The starting design is a 63-residue, three-helix minibinder against a SigE family RNA polymerase sigma factor from Propionibacteriaceae.

Target: MGDIEGFIQARGSDLLRSAWMLTGDAHHAEDLLQTALAKSLGAYARLANDHKFEAYLRTTMYRTYISWWRRRSWRSETPSEYLPEPQANDATTELRMDILRALSTLPRMQRAVMTMRYVEDRPVAEVAQALGISEGTVKKYAHRGCAALRESAHLQEVRP

Starting binder: DKEYDILKQMLEIIKEALKNGETPEEAREKVRKLLEANLPKGSFVQGIFFGLARLTYFVLKDA

Computed backbone of the complex, before any changes:
């Protein structure tokens, strides 16, 4: 078992990526991960296992995200919906933006389900337990999220 | 443009993986080789492409 600093060095990049997939913004992603770490820190010694701690931390991160989304001021301060920044690379930016834009239009629970199910490869039962919803609801949200993403022009081109 | 070519090649790897019945881990290994040849290892951008690859795999598999 390592220490918390060693854990962050080993796992921090993947955790930040997951936070970014939820928030769509690097600053909010860092803020989300830092907040989840602060809430989870007391569990590190108790769990005595880096894999168990990571699972705990990721659950805390998703629940924190959902709580933040509920707050009106945080939602109003999220710039992703109408940020007019110039793109450095039009074609690649459009491809990534199309997929990420589709993700950003999903309701918060659907976006969390998509990330946990498909980016993190969590079983339906684990997602249901972490988010406090039924397994049937997890499957429904995953189905709706996949249908929405399949409408992306680039995913239409690669369908089998 | 380089990033577009990477994304396009990544999507083709995933399409072929699904045609051949490859696991997500087998597809990820092919994507890893592509990304390491073209992006700094361990970079945030590389991580974003890995996330997109996994998402794409499961979205298309569920179809």
């Amino acid at each position: 078992m390592g220490d918390i600093e060693g854990f962050i060095q080993a796992r921090g990049s993947d955790l930040l990526r997951s936070a970014w997939m939820l928030t769509g913004d690097a600053h909010h992603a860092e803020d989300l991960l830092q907040t989840a770490l602060a809430k989870s820190l007391g569990a590190y010694a108790r769990l005595a296992n880096d894999h168990k701690f990571e699972a705990y931390l990721r659950t805390t991160m998703y629940r924190t995200y959902i709580s933040w989304w509920r707050r009106r001021s945080w939602r109003s301060e999220t710039p992703s919906e109408y940020l007019p920044e110039p793109q450095a690379n039009d074609a690649t930016t459009e491809l990534r933006m199309d997929i990420l834009r589709a993700l950003s239009t999903l309701p918060r629970m659907q976006r969390a389900v998509m990330t946990m199910r498909y980016v993190e490869d969590r079983p339906v039962a684990e997602v249901a337990q972490a988010l406090g919803i039924s397994e049937g609801t997890v499957k429904k949200y995953a189905h709706r999220g996949c249908a929405a993403l399949r409408e992306s022009a680039h995913l239409q081109e690669v369908r089998p | 443009d380089k990033e577009y070519d990477i994304l396009k090649q990544m999507l083709e790897i995933i399409k072929e993986a699904l045609k051949n019945g490859e696991t997500p881990e087998e597809a990820r290994e092919k994507v890893r080789k592509l990304l390491e040849a073209n992006l700094p290892k361990g970079s945030f951008v590389q991580g974003i492409f890995f996330g997109l690859a996994r998402l794409t795999y499961f979205v298309l598999k569920d179809a």

Structures and outcomes alike are computed: each ranking comes from a predicted interface, with nothing measured at the bench.

Binder helix 3 runs from target L16 and W20, past I99, Y118 and V119, to C146 and R150. Binder helix 1 lies against the target around T92 and L95, while helix 2 makes little contact. Each candidate carries binder mutations and is compared with the parent sequence, the best design so far.

## D1N/G51D

Binder D1, at the chain's start, grazes target T92, and G51 in helix 3 scarcely reaches target R17 and V119. What does D1N/G51D do?

It ranks far better and becomes the parent sequence. D51 forms a salt bridge with target R17 and rests against M21 and V119, while binder L55 gains target Y118. N1 makes no lasting contact, so the new charge pair is the likelier cause, though neither mutation is tested alone.

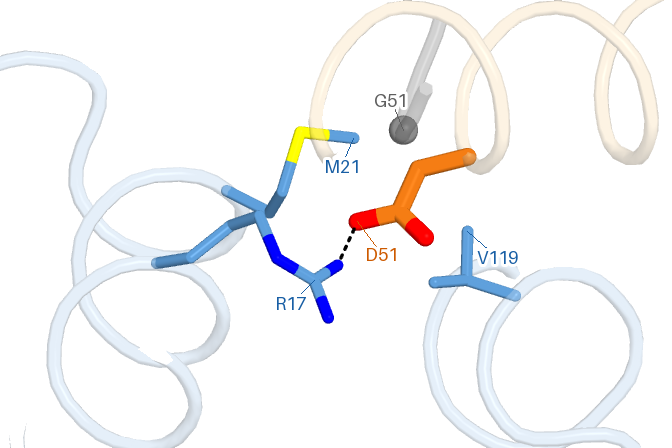
G51D, with the old residue gray, the new one orange and target R17, M21 and V119 blue. Dashes in these pictures mark polar contacts in a single prediction; a bond that most other predictions lack is treated as absent in the text.

## L55Q/D62E

In helix 3, L55 nestles against target L103, Y118 and L149, and D62 meets target H143, C146 and R150. How does L55Q/D62E fare?

Predicted affinity falls sharply, and the binder has no reliable placement. Polar glutamine probably suits the hydrophobic patch poorly, although lengthening D62 may also upset its hydrogen bond and salt bridge.

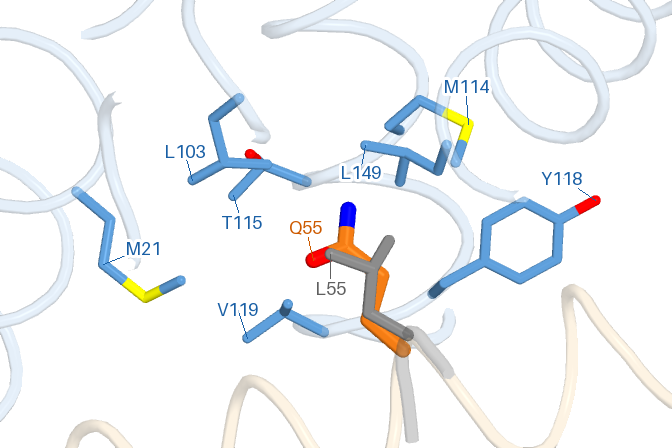
L55Q among target L103, Y118 and L149.

## E3W/L55K

E3 in helix 1 touches target L95. What happens when E3W/L55K changes it along with that same leucine?

The candidate ranks far worse, with no dependable docking. Burying lysine's charge among hydrophobic residues is a likely cost, and the tryptophan's effect cannot be separated.

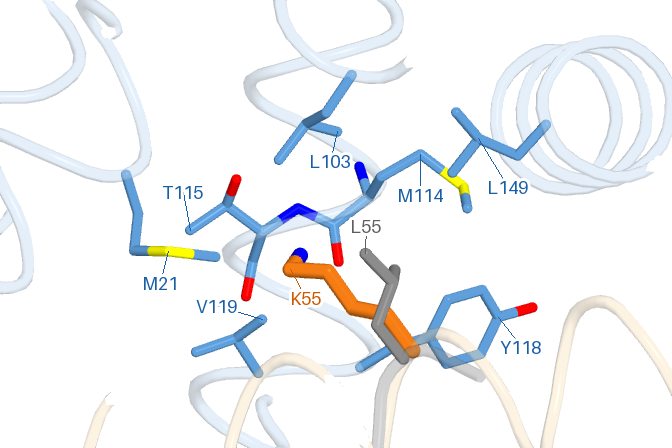
L55K laid onto the parent's pose, near target L103, Y118 and L149.

## L52Y/R54L

In helix 3, L52 contacts target I99 and L100. Binder R54 touches target V119, hydrogen-bonds to the Y118 backbone and pairs with D121. Where does L52Y/R54L rank?

It ranks worse. Y52 keeps target I99 and hydrogen-bonds to S152, but L54 retains only target V119. The binder shifts, and its I48 leaves target W20. Losing arginine's polar bonds and accommodating a larger ring could both contribute.

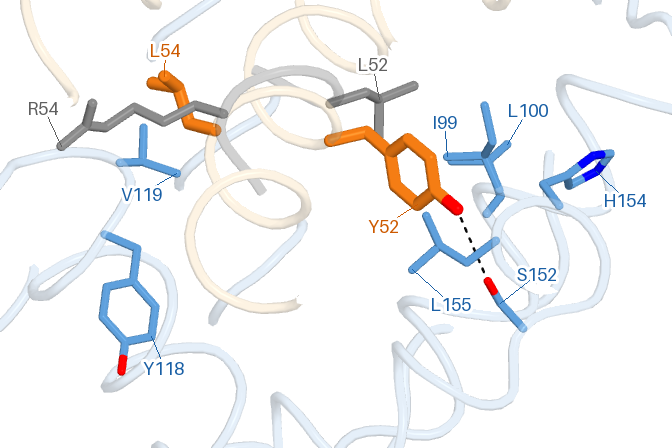
L52Y/R54L with target I99, Y118, V119 and S152.

## L52M/L55W

These binder leucines together cover target I99, L100, L103, Y118 and L149. What follows from L52M/L55W, which keeps both positions hydrophobic?

Predicted binding is greatly reduced, and no convincing complex emerges. Tryptophan may be too bulky for the space, though methionine could share the blame.

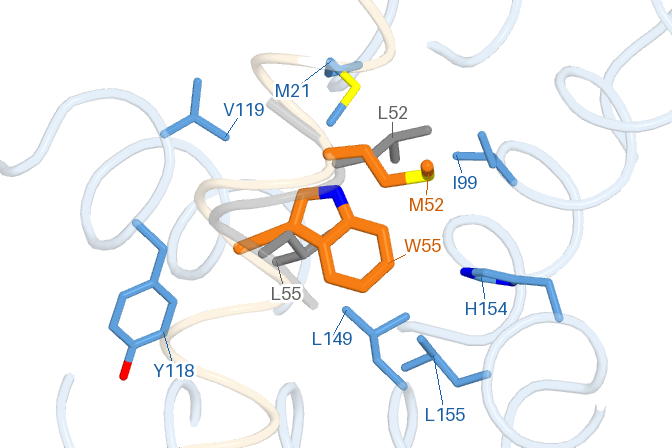
L52M/L55W beside target I99, Y118 and L149.

## G47E/V59D

On helix 3, G47 brushes target R17, while V59 sits against target C146, L149, R150 and L155. How does G47E/V59D compare?

It ranks far worse, leaving the binder's position uncertain. Despite the nearby arginines, aspartate probably cannot replace valine's nonpolar packing, and glutamate may not fit where glycine sits.

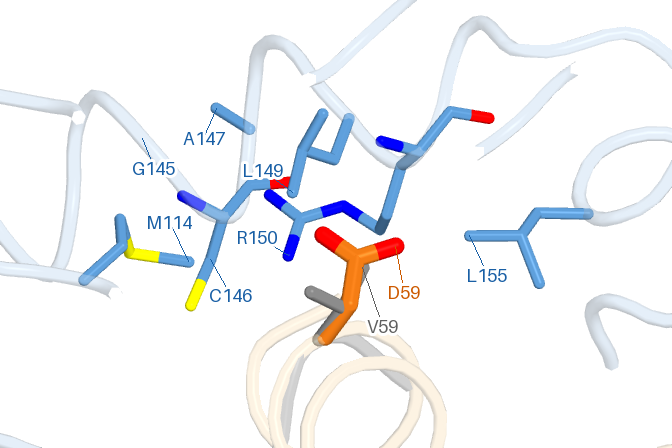
V59D overlaid on the parent's pose, with target C146, L149 and R150.

## G47E/L55W

Suppose the glycine near target R17 changes together with the leucine against target L103, Y118 and L149. What does G47E/L55W give?

Predicted affinity falls steeply, with no credible arrangement of the chains. Both mutations have appeared in other large losses, so crowding at either site is plausible.

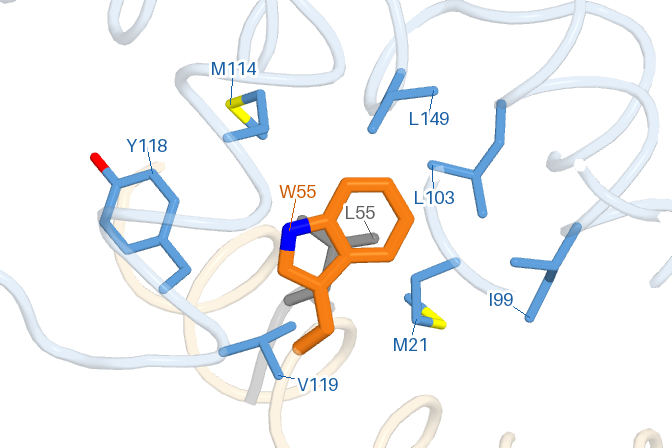
L55W surrounded by target L103, M114, Y118 and L149.

## L7S/K8L

In helix 1, L7 now touches target M97 and H154, and K8 has no regular partner. What is the effect of L7S/K8L?

Predicted binding is improved, and both mutations join the parent sequence. S7 keeps only target M97, L8 stays off the interface, and target R150 loses its packing with binder V59 and its salt bridge with binder D62. These contacts do not explain the gain.

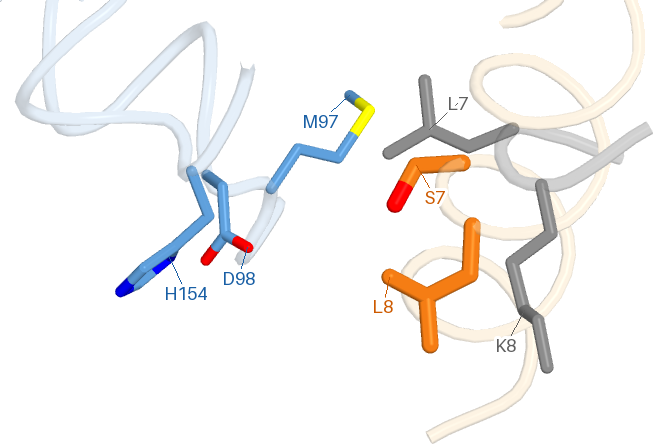
L7S/K8L near target M97, D98 and H154.

## D51Y/T56Y

Binder D51 pairs with target R17, and T56, further along helix 3, just reaches target I99. How does D51Y/T56Y do?

This candidate ranks worse. Y51 lies against target R17, M21 and V119 and hydrogen-bonds to S18 and the D14 backbone, while Y56 leans on target I99. The added contacts apparently do not repay the lost salt bridge.

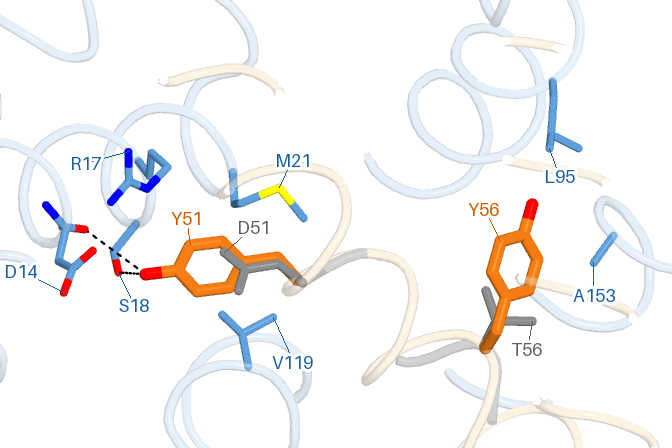
D51Y/T56Y with target D14, R17, S18, M21 and V119.

## K19M/L55R

K19 in helix 1 has no consistent target contact, while L55 now meets target L103, M114, Y118 and L149. What comes of K19M/L55R?

Predicted binding drops heavily, and no trustworthy pose remains. As with lysine, a charge in the hydrophobic patch is the likely problem.

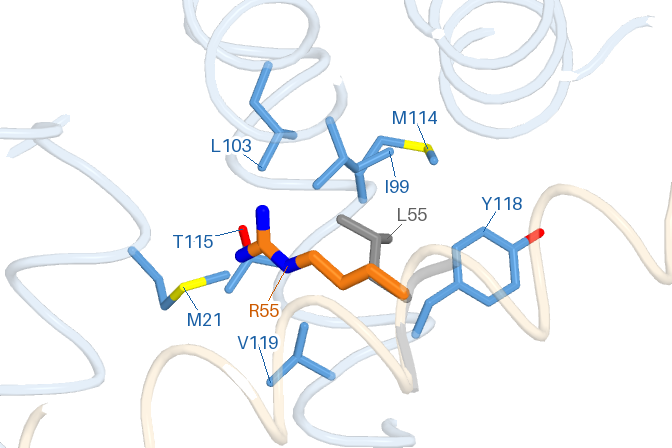
L55R placed on the parent's pose, amid target L103, M114 and Y118.

## L18W/D51V

L18 in helix 1 lies off the interface, whereas D51 engages target R17, M21 and V119. Where does L18W/D51V land?

It ranks far worse and cannot be placed with confidence. Valine cannot pair with arginine, which fits the tyrosine result, but W18 might also disturb the binder's fold.

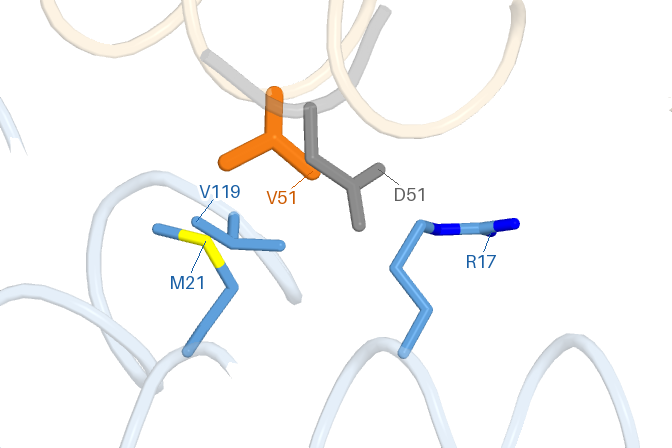
D51V facing target R17, M21 and V119.

## L55Y/T56I

Binder L55 occupies the patch around target L103, and neighbouring T56 skims target I99. What about L55Y/T56I?

Predicted affinity falls a long way, with no settled binding mode. Tyrosine adds bulk and a hydroxyl, and the substitutions at binder position 55 together suggest that both size and nonpolar character matter.

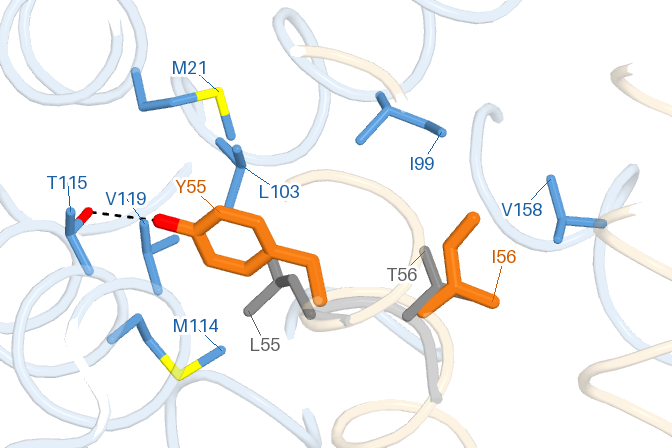
L55Y/T56I with target I99, L103 and M114.

## E3F/A63Q

Binder E3 rests on target L95, and the terminal A63 on target R150. How does E3F/A63Q rank?

It ranks better and becomes the parent sequence. F3 covers target E94 and L95, Q63 hardly reaches target R150, and binder D62 gains a hydrogen bond to target H143. The ring plausibly suits this leucine and its acidic neighbour better than glutamate does, though the credit cannot be divided between the mutations.

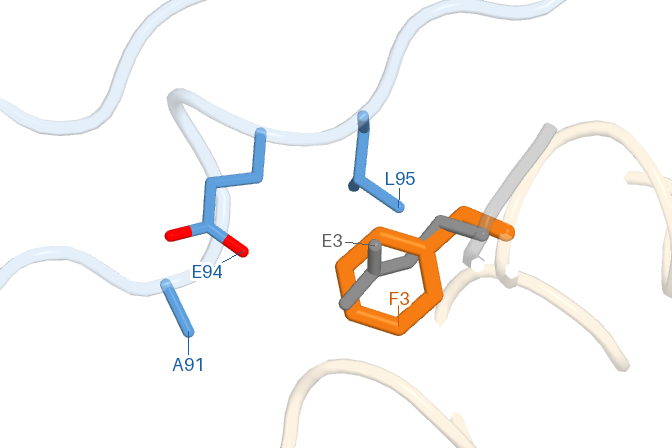
E3F beside target A91, E94 and L95.

## S7T/F49W

S7 in helix 1 and F49 in helix 3 both touch target M97. What happens when S7T/F49W enlarges them?

Predicted binding is much reduced. Both leave target M97, with T7 grazing target H154 and W49 moving onto target L95, which binder F3 loses. Binder Y4 also loses its hydrogen bond to target D98. The extra bulk may displace helix 1 from this stretch.

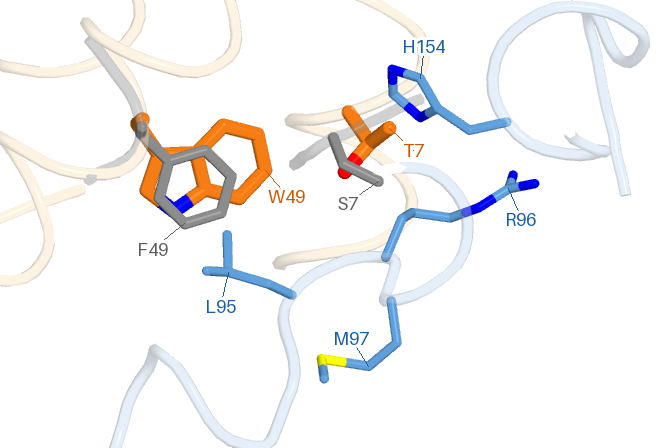
S7T/F49W near target L95, M97 and H154.

## P24Y/L60F

P24 in helix 2 has no stable target partner, and L60 in helix 3 touches target L155. What does P24Y/L60F yield?

Predicted binding is essentially unchanged, so the parent sequence stays. Y24 remains off the interface. F60 adds target R150, V158 and R159, but binder L11 and R54 lose packing, perhaps cancelling the benefit.

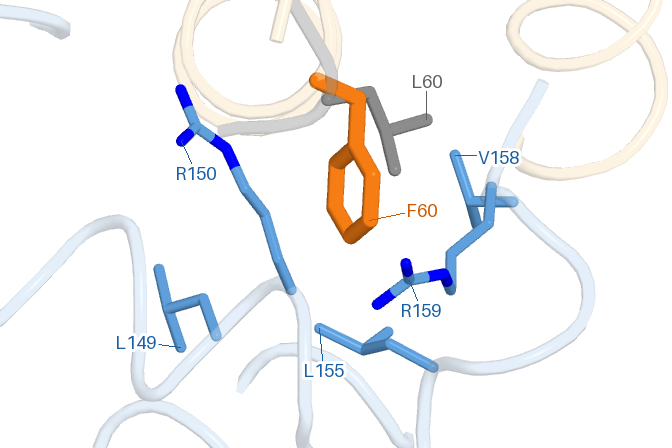
L60F with target R150, L155, V158 and R159.

## K2I/F58R

K2 in helix 1 makes no persistent contact, while F58 in helix 3 lies against target Y118. How does K2I/F58R fare?

Predicted affinity falls. I2 still has no partner. R58 keeps target Y118 and pairs with D121, but approaches the positive R117, and binder R54 loses its hold on target Y118. Repulsion and competition between the binder's arginines may outweigh the new salt bridge.

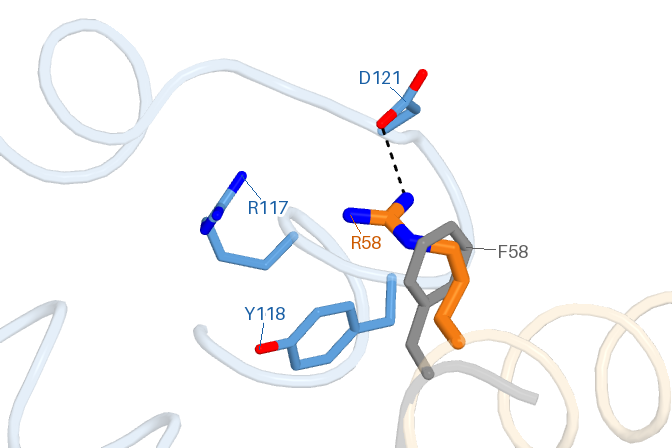
F58R alongside target R117, Y118 and D121.

## Y4R/Q63W

Y4 in helix 1 hydrogen-bonds to target D98, and the terminal Q63 lightly touches target R150. Where does Y4R/Q63W stand?

It ranks about the same and is not kept. R4 trades target D98 for H154, and W63 spreads over target R150, L155, Q156, R159 and P160. Binder D62 loses target H143 and C146, so gains and losses may balance.

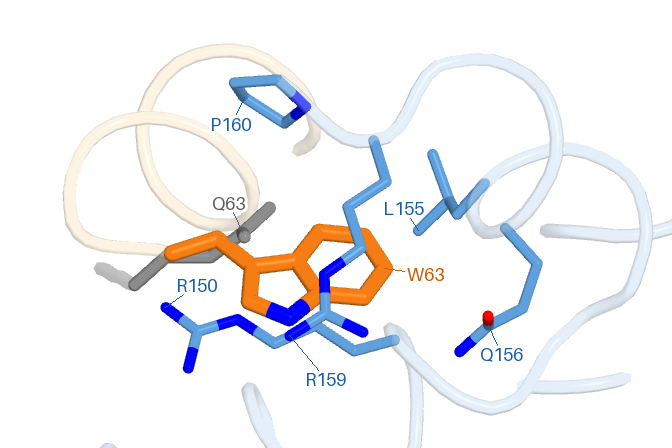
Q63W with target R150, L155, Q156, R159 and P160.

## F3L/I48K

Binder F3 contacts target E94 and L95, and I48 in helix 3 fits against target R17, W20 and M21. What results from F3L/I48K?

The candidate ranks far worse. L3 touches only target A91, K48 keeps target R17 and W20 but loses M21, and binder F44 leaves target W20 and T92. Lysine probably sits badly on a nonpolar surface beside an arginine, and removing the F3 ring may add to the cost.

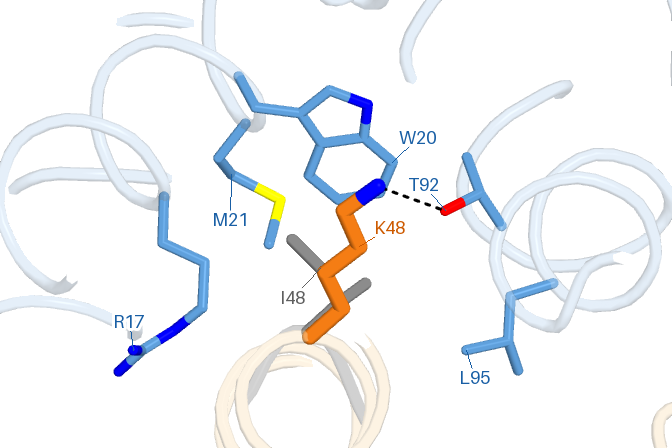
I48K near target R17, W20 and M21.

## What this target wants

The best design carries D1N/E3F/L7S/K8L/G51D/A63Q and ranks far better than the start, with a confidently predicted interface.

Final binder: NKFYDISLQMLEIIKEALKNGETPEEAREKVRKLLEANLPKGSFVQGIFFDLARLTYFVLKDQ

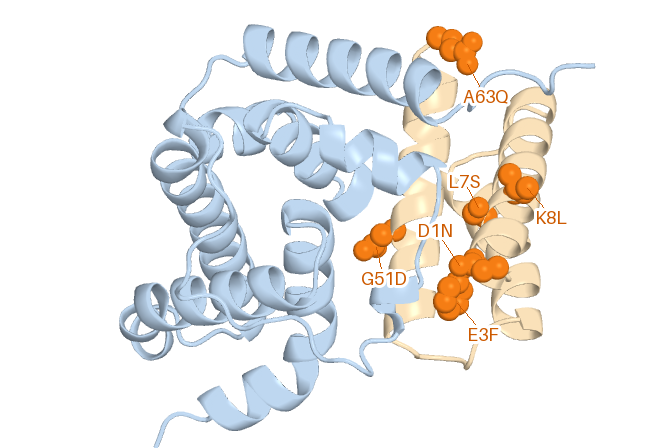
The final complex, with the target pale blue, the binder pale orange and side chains that differ from the start as orange spheres.

Because the mutations come in pairs, preferences at single positions are inferences. The predictions favor a hydrophobic face on binder helix 3, with leucine at 55 against target L103, M114, Y118 and L149. It is supported by isoleucine at 48 on target W20 and M21, leucine at 52 on target I99, valine at 59 on target C146 and L149, and phenylalanines at 49 and 58 on target M97 and Y118 respectively.

Beside that face, they favor complementary charges: aspartate at 51 for target R17 and arginine at 54 for target D121. On helix 1, phenylalanine at 3 appears to suit target L95.

They disfavor polar, charged or larger residues at binder position 55, charges at 48, 58 or 59, and the loss of either salt bridge. Candidates with large rings at 60 or 63 add contacts there without improving predicted binding.